Interviewer: The target is a bacterial BrnT family toxin: MPSHPRLDRLVWDDWNRDHLAKHAVLPEEAEEMVAGDPMVRQTSKDRLQVIGPNLTGRILPVVTGRVPNELGAYDVFSARPASRKERDMCRKLKGGSTP

The starting nanobody, numbered sequentially along its chain, is: QVQLVESGGGLVQAGGSLRLSCAASRRTSSIYYMAWFRQAPGKEREFVAKINLYDGSTTYGDSVKGRFTISRDKGKNTVYLQMDSLKPEDTAVYYCAALLKSDVRRGFRLTRYWGQGTQVTVSS

A model of the two together, with the target as the first chain:
């Protein structure tokens, strides 16, 4: 599996805040998840999928897209509650390495 | 950078109460949340409670709701966890955490800091 580019910050605007609200996800929850050492997978040249728990343990898969000419910056395209399969995957990857 | 120091742990009989404290090394307006987690032997770390330091709103884990109360002392950079009606199942190391909010271009970032933990033991 290839390594991923650095994700230094998420970019927020009114469009993606409103889009996430459709799934009852707050920007704060996504930032909590990113602060917690999530699993990151590059799915194309310009896309990262980022998944992990927020502060209360809610698993959030977040789809991001690289911002042109802003190294390390990623727009948030979507976030929603994780499926059962995604929750199971995260549990297995985190199961023996929690602090 | 912030350092967190927990205190107030100890041995208590079931049905009793304890109050944990978490002091931040310095007051800073950038602390956005403070939270308590716990970890019992052989178990994953579990969310206990959080408080938003901007609006005072609180959230509790299902296993402690109605028995534990998180609160803050605005003048002292200190957050408390009042634990009432304690059960042997509450036995764990309790960790304080802080999430600091920083502004970045067109957004914000949260950074998580942990305390070293304090032991709580509830005997039957």
């Amino acid at each position: 599996m290839p390594s991923h580019p650095r994700l230094d910050r998420l970019v927020w605007d009114d469009w993606n805040r409103d889009h996430l609200a459709k799934h009852a996800v707050l920007p704060e929850e996504a930032e909590e998840m990113v602060a917690g050492d999530p699993m990151v997978r590059q799915t194309s040249k310009d896309r990262l999928q980022v998944i992990g728990p927020n502060l209360t343990g809610r698993i959030l898969p977040v789809v991001t897209g690289r911002v042109p000419n802003e190294l390390g910056a990623y727009d948030v395209f979507s976030a929603r509650p994780a499926s059962r399969k995604e929750r199971d995957m995260c549990r297995k990857l985190k199961g023996g390495s929690t602090p | 950078q912030v350092q967190l120091v927990e205190s107030g742990g100890g041995l208590v009989q079931a049905g009793g109460s304890l109050r944990l404290s978490c002091a931040a090394s310095r007051r800073t307006s950038s602390i956005y949340y403070m939270a308590w987690f716990r970890q019992a032997p052989g178990k994953e770390r579990e969310f206990v409670a959080k408080i938003n330091l901007y609006d005072g709103s609180t959230t509790y884990g299902d296993s402690v709701k109605g028995r534990f109360t998180i609160s803050r002392d605005k003048g002292k950079n200190t957050v408390y966890l009042q634990m009432d009606s304690l059960k042997p199942e509450d036995t764990a190391v309790y960790y304080c955490a802080a999430l600091l909010k920083s502004d970045v271009r067109r957004g914000f970032r949260l950074t998580r800091y942990w305390g070293q933990g304090t032991q709580v033991t509830v005997s039957s």

Designer: Every structure and effect here comes from computational prediction, not measurement.

Interviewer: The first design changes R to E at binder position 112, in CDR3, where arginine grazes target E32, A35 and G36. Is binding up, down or flat?

Designer: Sharply down, in the prediction, with no reliable pose. Glutamate is probably repelled by this acidic part of the target.

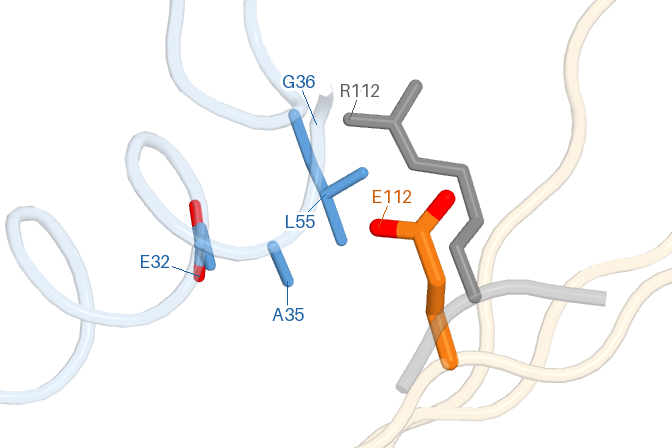
R to E at 112 near target E32, A35 and G36, with the old side chain gray, the new orange and target residues blue. Dashes in these pictures mark polar contacts in a single prediction; a bond that most other predictions lack is treated as absent in the text.

Interviewer: Next, in CDR3, come R to N at position 105 and F to L at 108. R105 salt-bridges target E70 near the like-charged R9; F108 rests against target W12, P27, E28 and E31. How would you categorise the pair?

Designer: Strongly affinity-reducing, as modelled. No convincing complex forms, and either mutation could be responsible.

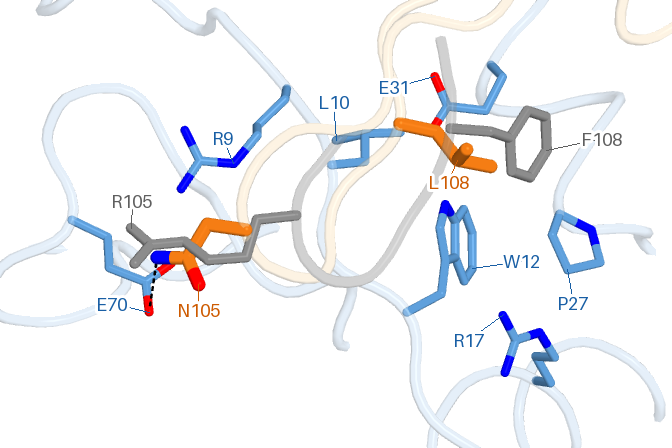
R to N at 105 and F to L at 108, with target R9, W12, E31 and E70.

Interviewer: At those same contacts, would R to P at position 105 with F to Y at 108 mature affinity?

Designer: No, predicted affinity erodes badly. The placement is too uncertain to show why.

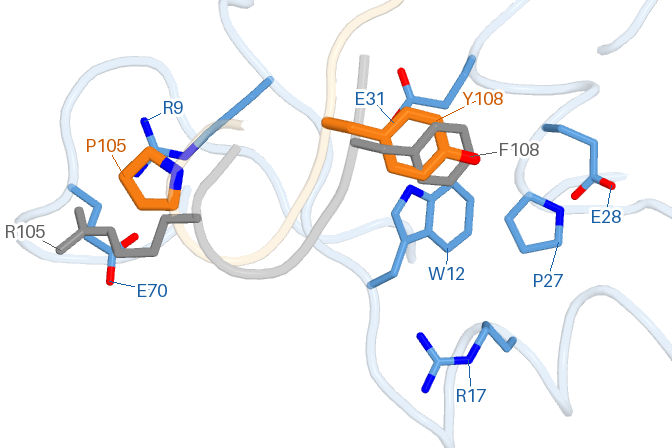
R to P at 105 and F to Y at 108, with target R9, W12, E31 and E70.

Interviewer: Binder L110 lies against target E31 and E32. With L to R at position 110, plus R to G at the lightly engaged 112, does the hold change?

Designer: Yes, it is expected to loosen greatly, leaving no dependable pose. Lost leucine packing or a floppier loop might outweigh any charge attraction.

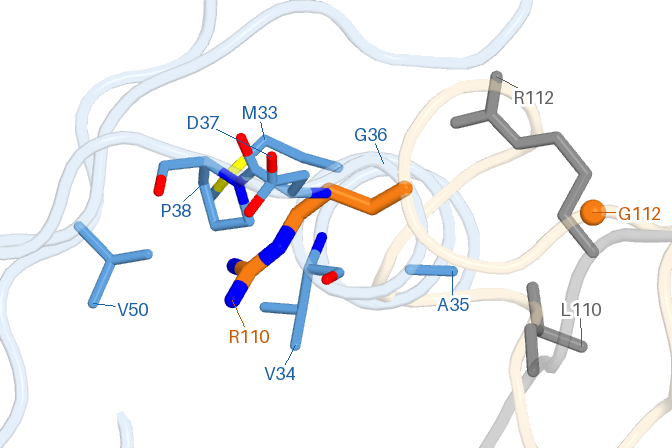
L to R at 110 and R to G at 112, overlaid on the earlier pose near target V34, A35 and G36.

Interviewer: In CDR1, Y32 contacts target E28. Take Y to W at position 32, with F to L at 108 beside target W12. Up, down or flat?

Designer: Far down, computationally, with no settled placement. Both designs with L108 fare poorly, but neither isolates it.

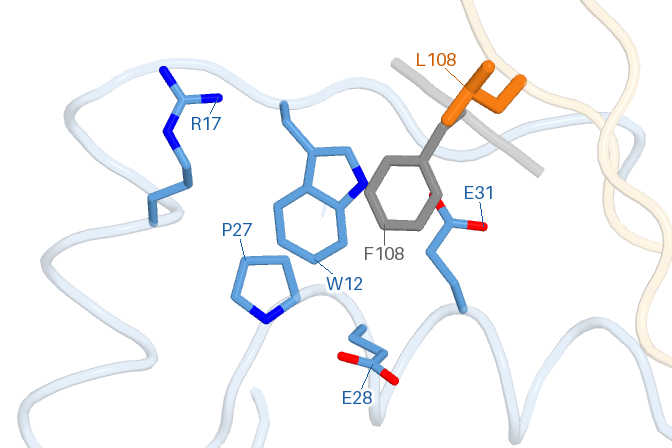
F to L at 108, with target W12, P27, E28 and E31.

Interviewer: Categorise T to V at position 59 with R to S at 106. T59, in CDR2, brushes target T56. R106 sits near target R9, touches V11, salt-bridges E70 and shares a backbone hydrogen bond with W12.

Designer: Heavily affinity-reducing in the model, and the pose is uncertain. R106 has more contacts to lose, making it the likelier cause.

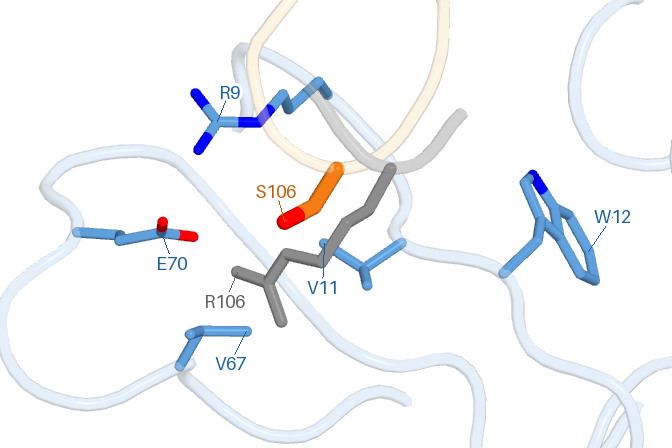
R to S at 106, with target R9, V11, W12 and E70.

Interviewer: Y33, in CDR1, leans on target E32 and L55. Is Y to I at position 33 affinity-maturing?

Designer: Yes, predicted affinity improves, and this becomes the current lead. Isoleucine keeps the L55 contact and gives up E32. A compact hydrophobic side chain may fit more easily, though the contacts alone don't explain the gain.

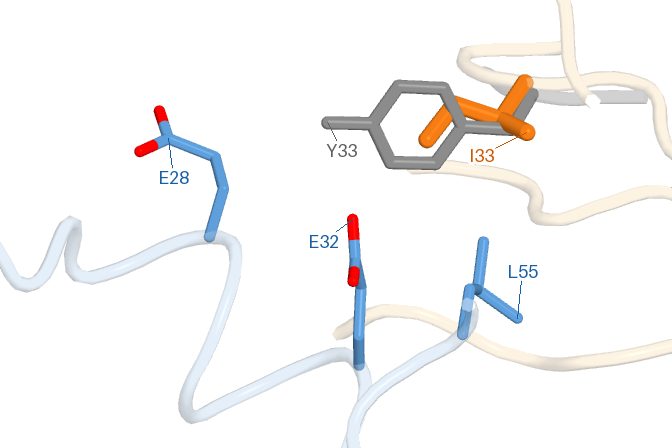
Y to I at 33, with target E28, E32 and L55.

Interviewer: Now swap I to F at position 33, beside target L55, and R to F at 106, the partner of target E70. Does it hold differently?

Designer: Yes, the modelled hold is much weaker, without a credible pose. Phenylalanine cannot form the salt bridge at 106 and might crowd position 33.

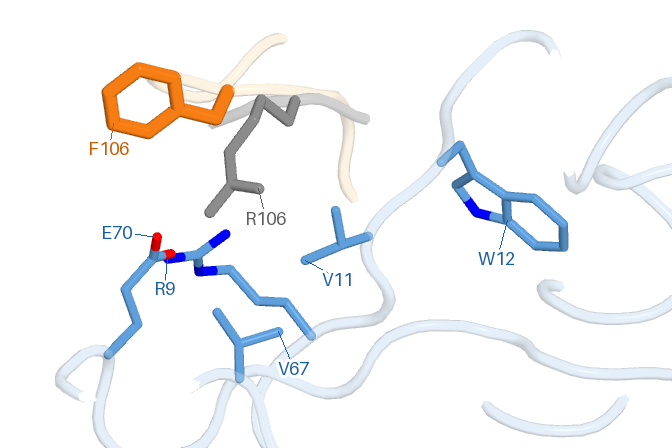
R to F at 106, overlaid on the earlier pose near target V11, W12 and E70.

Interviewer: On the current lead, take R to P at position 105 and F to Y at 108 again. The old residues still meet target E70 and the W12 patch, respectively. Which way does binding go?

Designer: It stays about flat in the prediction, so neither is kept. P105 touches target R9, Y108 retains only E31, and binder R112 gains a hydrogen bond to the backbone of target P99. Gains may offset losses now that I33 is present.

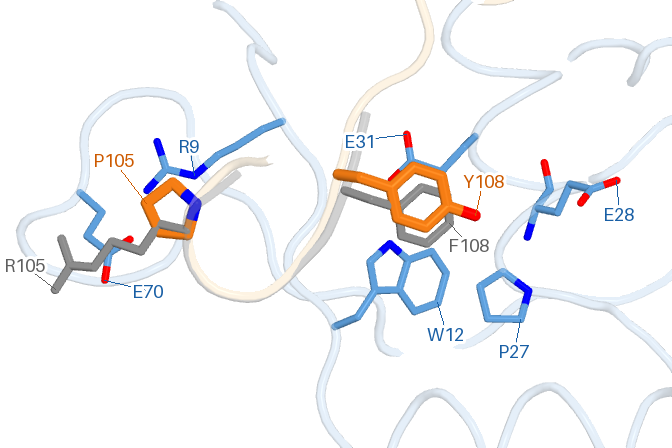
R to P at 105 and F to Y at 108, with target R9, W12, E31 and E70.

Interviewer: In the current lead, R112 hydrogen-bonds to the backbone of target E32. Categorise R to I at position 112.

Designer: Affinity-reducing, as computed. Isoleucine meets target A35 but cannot supply that bond. The pose shifts and binder I33 and L99 leave target L55, which may add to the cost.

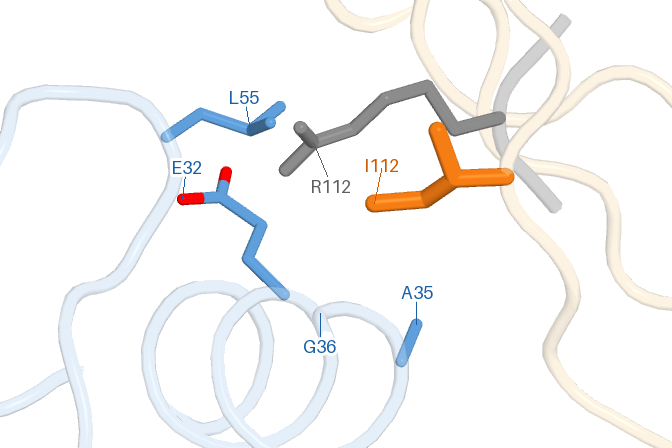
R to I at 112, with target E32, A35, G36 and L55.

Interviewer: L99, in CDR3, nestles against target E32 and L55. Does L to K at position 99, with that same R to I at 112, mature affinity?

Designer: No, expected affinity erodes. The nanobody docks differently: K99 salt-bridges target D13 and D75, and both new residues touch W15. These contacts apparently don't make up for the old arrangement.

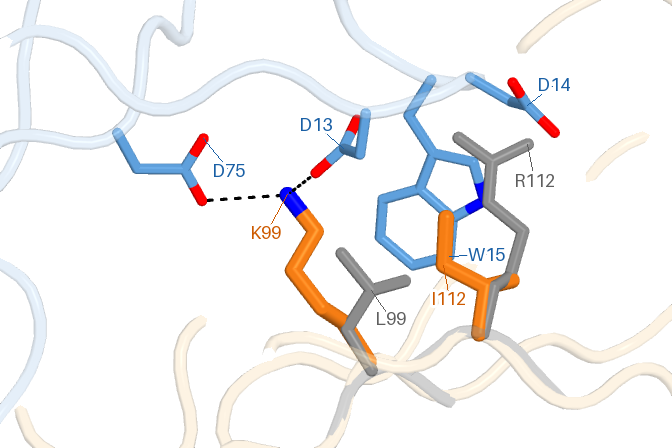
L to K at 99 and R to I at 112 near target D13, W15 and D75, with the old binder overlaid on the new pose.

Interviewer: Does L to I at position 99 alone, at the same E32 and L55 contact, alter the hold?

Designer: Yes, it is predicted to slip badly. I99 reaches target L55 but loses E32, so its branching may fit this pose poorly.

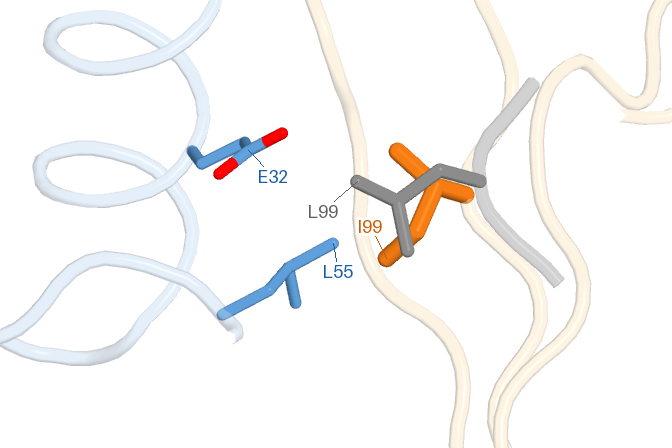
L to I at 99, with target E32 and L55.

Interviewer: Take R to G at position 106, where arginine engages target V11, W12 and E70. Up, down or flat?

Designer: Steeply down in the model, with no trustworthy placement. In this arrangement, the loop probably relies on arginine as an anchor.

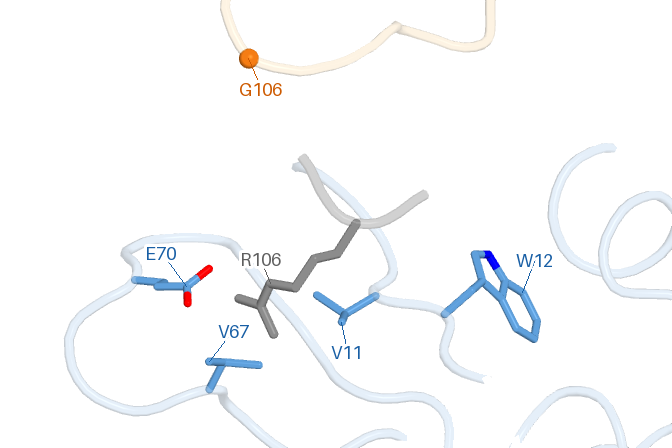
R to G at 106, overlaid on the earlier pose near target V11, W12 and E70.

Interviewer: Categorise L to W at position 99 with L to Q at 110. Both leucines touch target E32.

Designer: Severely affinity-reducing, by prediction, and the pose is unresolved. Bulk at 99 or polarity at 110 could disrupt the packing.

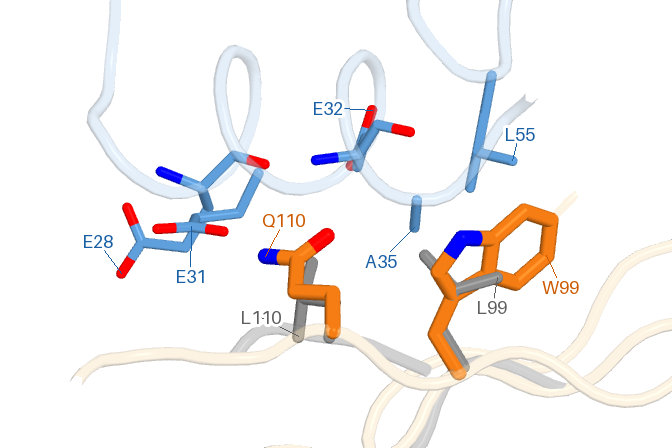
L to W at 99 and L to Q at 110, overlaid on the earlier pose near target E31, E32 and L55.

Interviewer: R109, in CDR3, hydrogen-bonds to the backbone of target D8. Would R to N at position 109 mature affinity?

Designer: No, computed affinity plunges and no clear pose emerges. Asparagine may be too short to make that bond, and it lacks the charge.

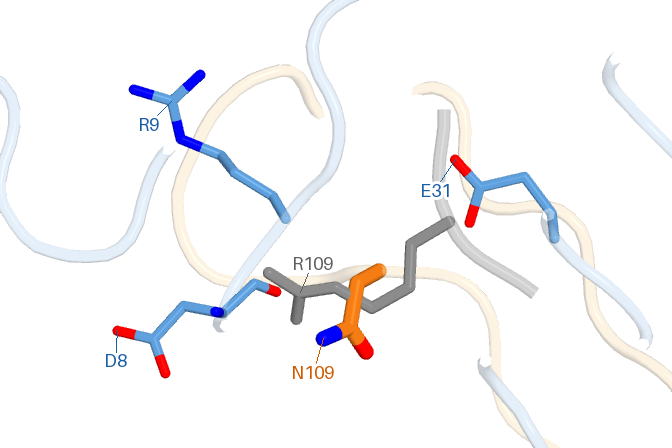
R to N at 109, overlaid on the earlier pose near target D8, R9 and E31.

Interviewer: Combine L to I at position 99, against target E32 and L55, with F to Y at 108, on the W12 patch. Any difference in hold?

Designer: Yes, it is predicted to hold better, and both mutations join I33 in the current lead. The pose shifts: I99 contacts target E32, A35 and L55, Y108 moves to target R9, and binder Y32 hydrogen-bonds to E31. Since I99 alone does harm, tyrosine may favor a pose that suits it.

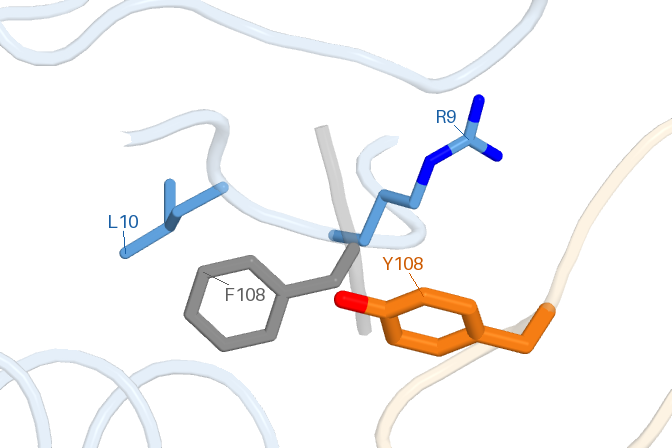
F to Y at 108 near target R9 and L10, with the old binder overlaid on the new pose.

Interviewer: Binder I33 now touches target E28 and E32, while N52, in CDR2, hydrogen-bonds to E28. Where does binding go with I to G at position 33 and N to E at 52?

Designer: Far down, as modelled, with no reliable docking. Glycine removes packing and glutamate probably repels E28, but their effects can't be separated.

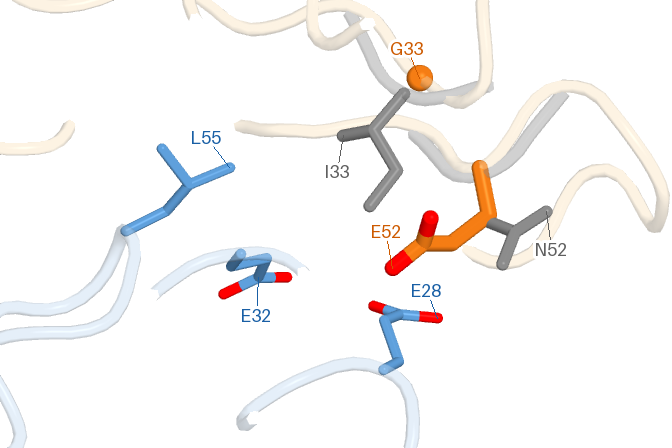
I to G at 33 and N to E at 52, overlaid on the earlier pose near target E28, E32 and L55.

Interviewer: Binder R109 now lies along target D8 and salt-bridges it, near the like-charged R6. Categorise R to H at position 109.

Designer: Strongly affinity-reducing in the prediction. Histidine only skims target D8 and R9, and binder Y108 and L110 lose some packing. Losing the D8 bridge seems to outweigh a new one between binder K101 and target E31.

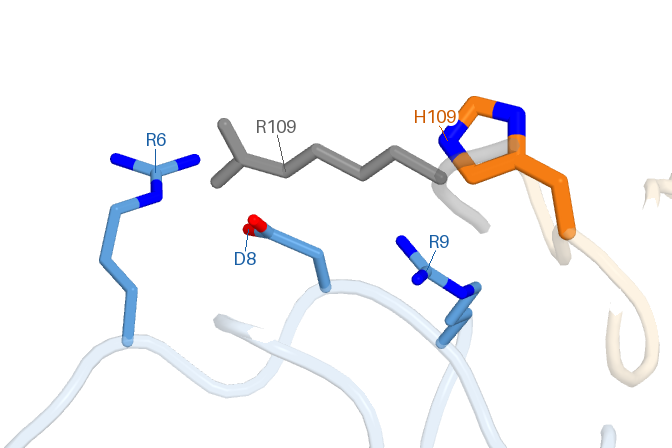
R to H at 109, with target R6, D8 and R9.

Interviewer: In the current lead's CDR3, V104 just brushes target D8, and R106 hardly reaches target R9. Would V to T at position 104 with R to G at 106 mature affinity?

Designer: Yes, modelled affinity improves, and both are kept. T104 makes no lasting contact, while the G106 backbone hydrogen-bonds to target R9. With arginine no longer anchoring the loop, glycine's flexibility may help, though neither mutation is isolated here.

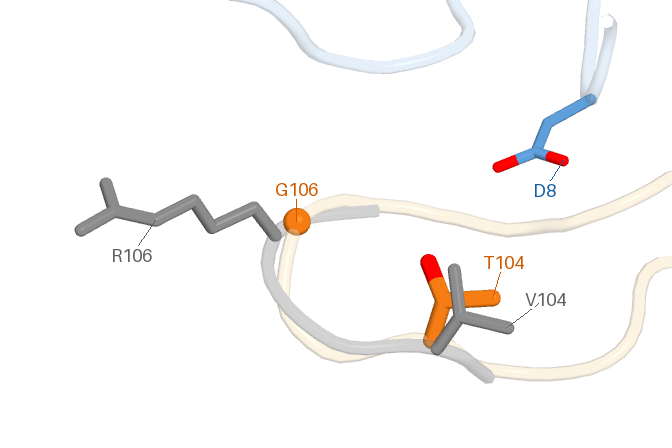
V to T at 104 and R to G at 106, with target D8.

Interviewer: Which design is best overall?

Designer: This one, predicted to bind far better than the start. It carries I33, I99, T104, G106 and Y108: QVQLVESGGGLVQAGGSLRLSCAASRRTSSIYIMAWFRQAPGKEREFVAKINLYDGSTTYGDSVKGRFTISRDKGKNTVYLQMDSLKPEDTAVYYCAAILKSDTRGGYRLTRYWGQGTQVTVSS

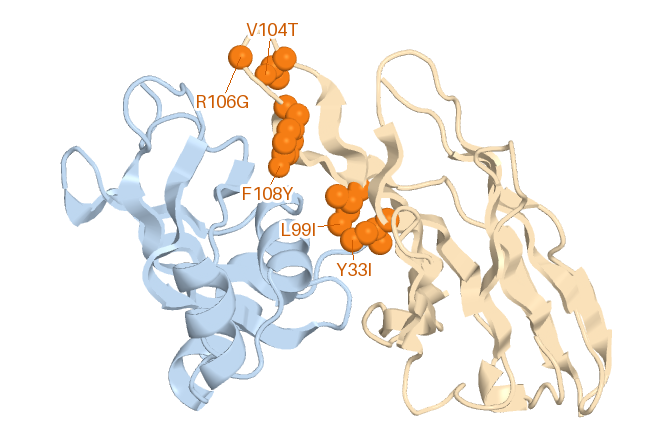
The final complex, with the target pale blue, the binder pale orange and side chains that differ from the start as orange spheres.

Interviewer: What does this target want from a binder?

Designer: The predictions favor hydrogen-bond donors and positive charge facing the target's acidic helix: binder Y32 at E31, N52 at E28, and K50 bridging E28 and E32. Medium-sized hydrophobic residues, I33, I99 and L110, pack along that helix, while the framework aromatics F37 and F47 cover target L55.

In CDR3, they favor arginine at 109 for target D8, arginine at 112 beside target A35 and G36, and tyrosine at 108 against target R9. The backbones of binder 106, 110 and 112 add hydrogen bonds.

They disfavor shortening R109, and designs with glutamate at 52 or 112, a bulky or charged residue at 99, or a polar one at 110, although several of those mutations appear only in pairs. Context matters too: I99 and G106 each weaken predicted binding in the earlier pose, yet both belong to the best design.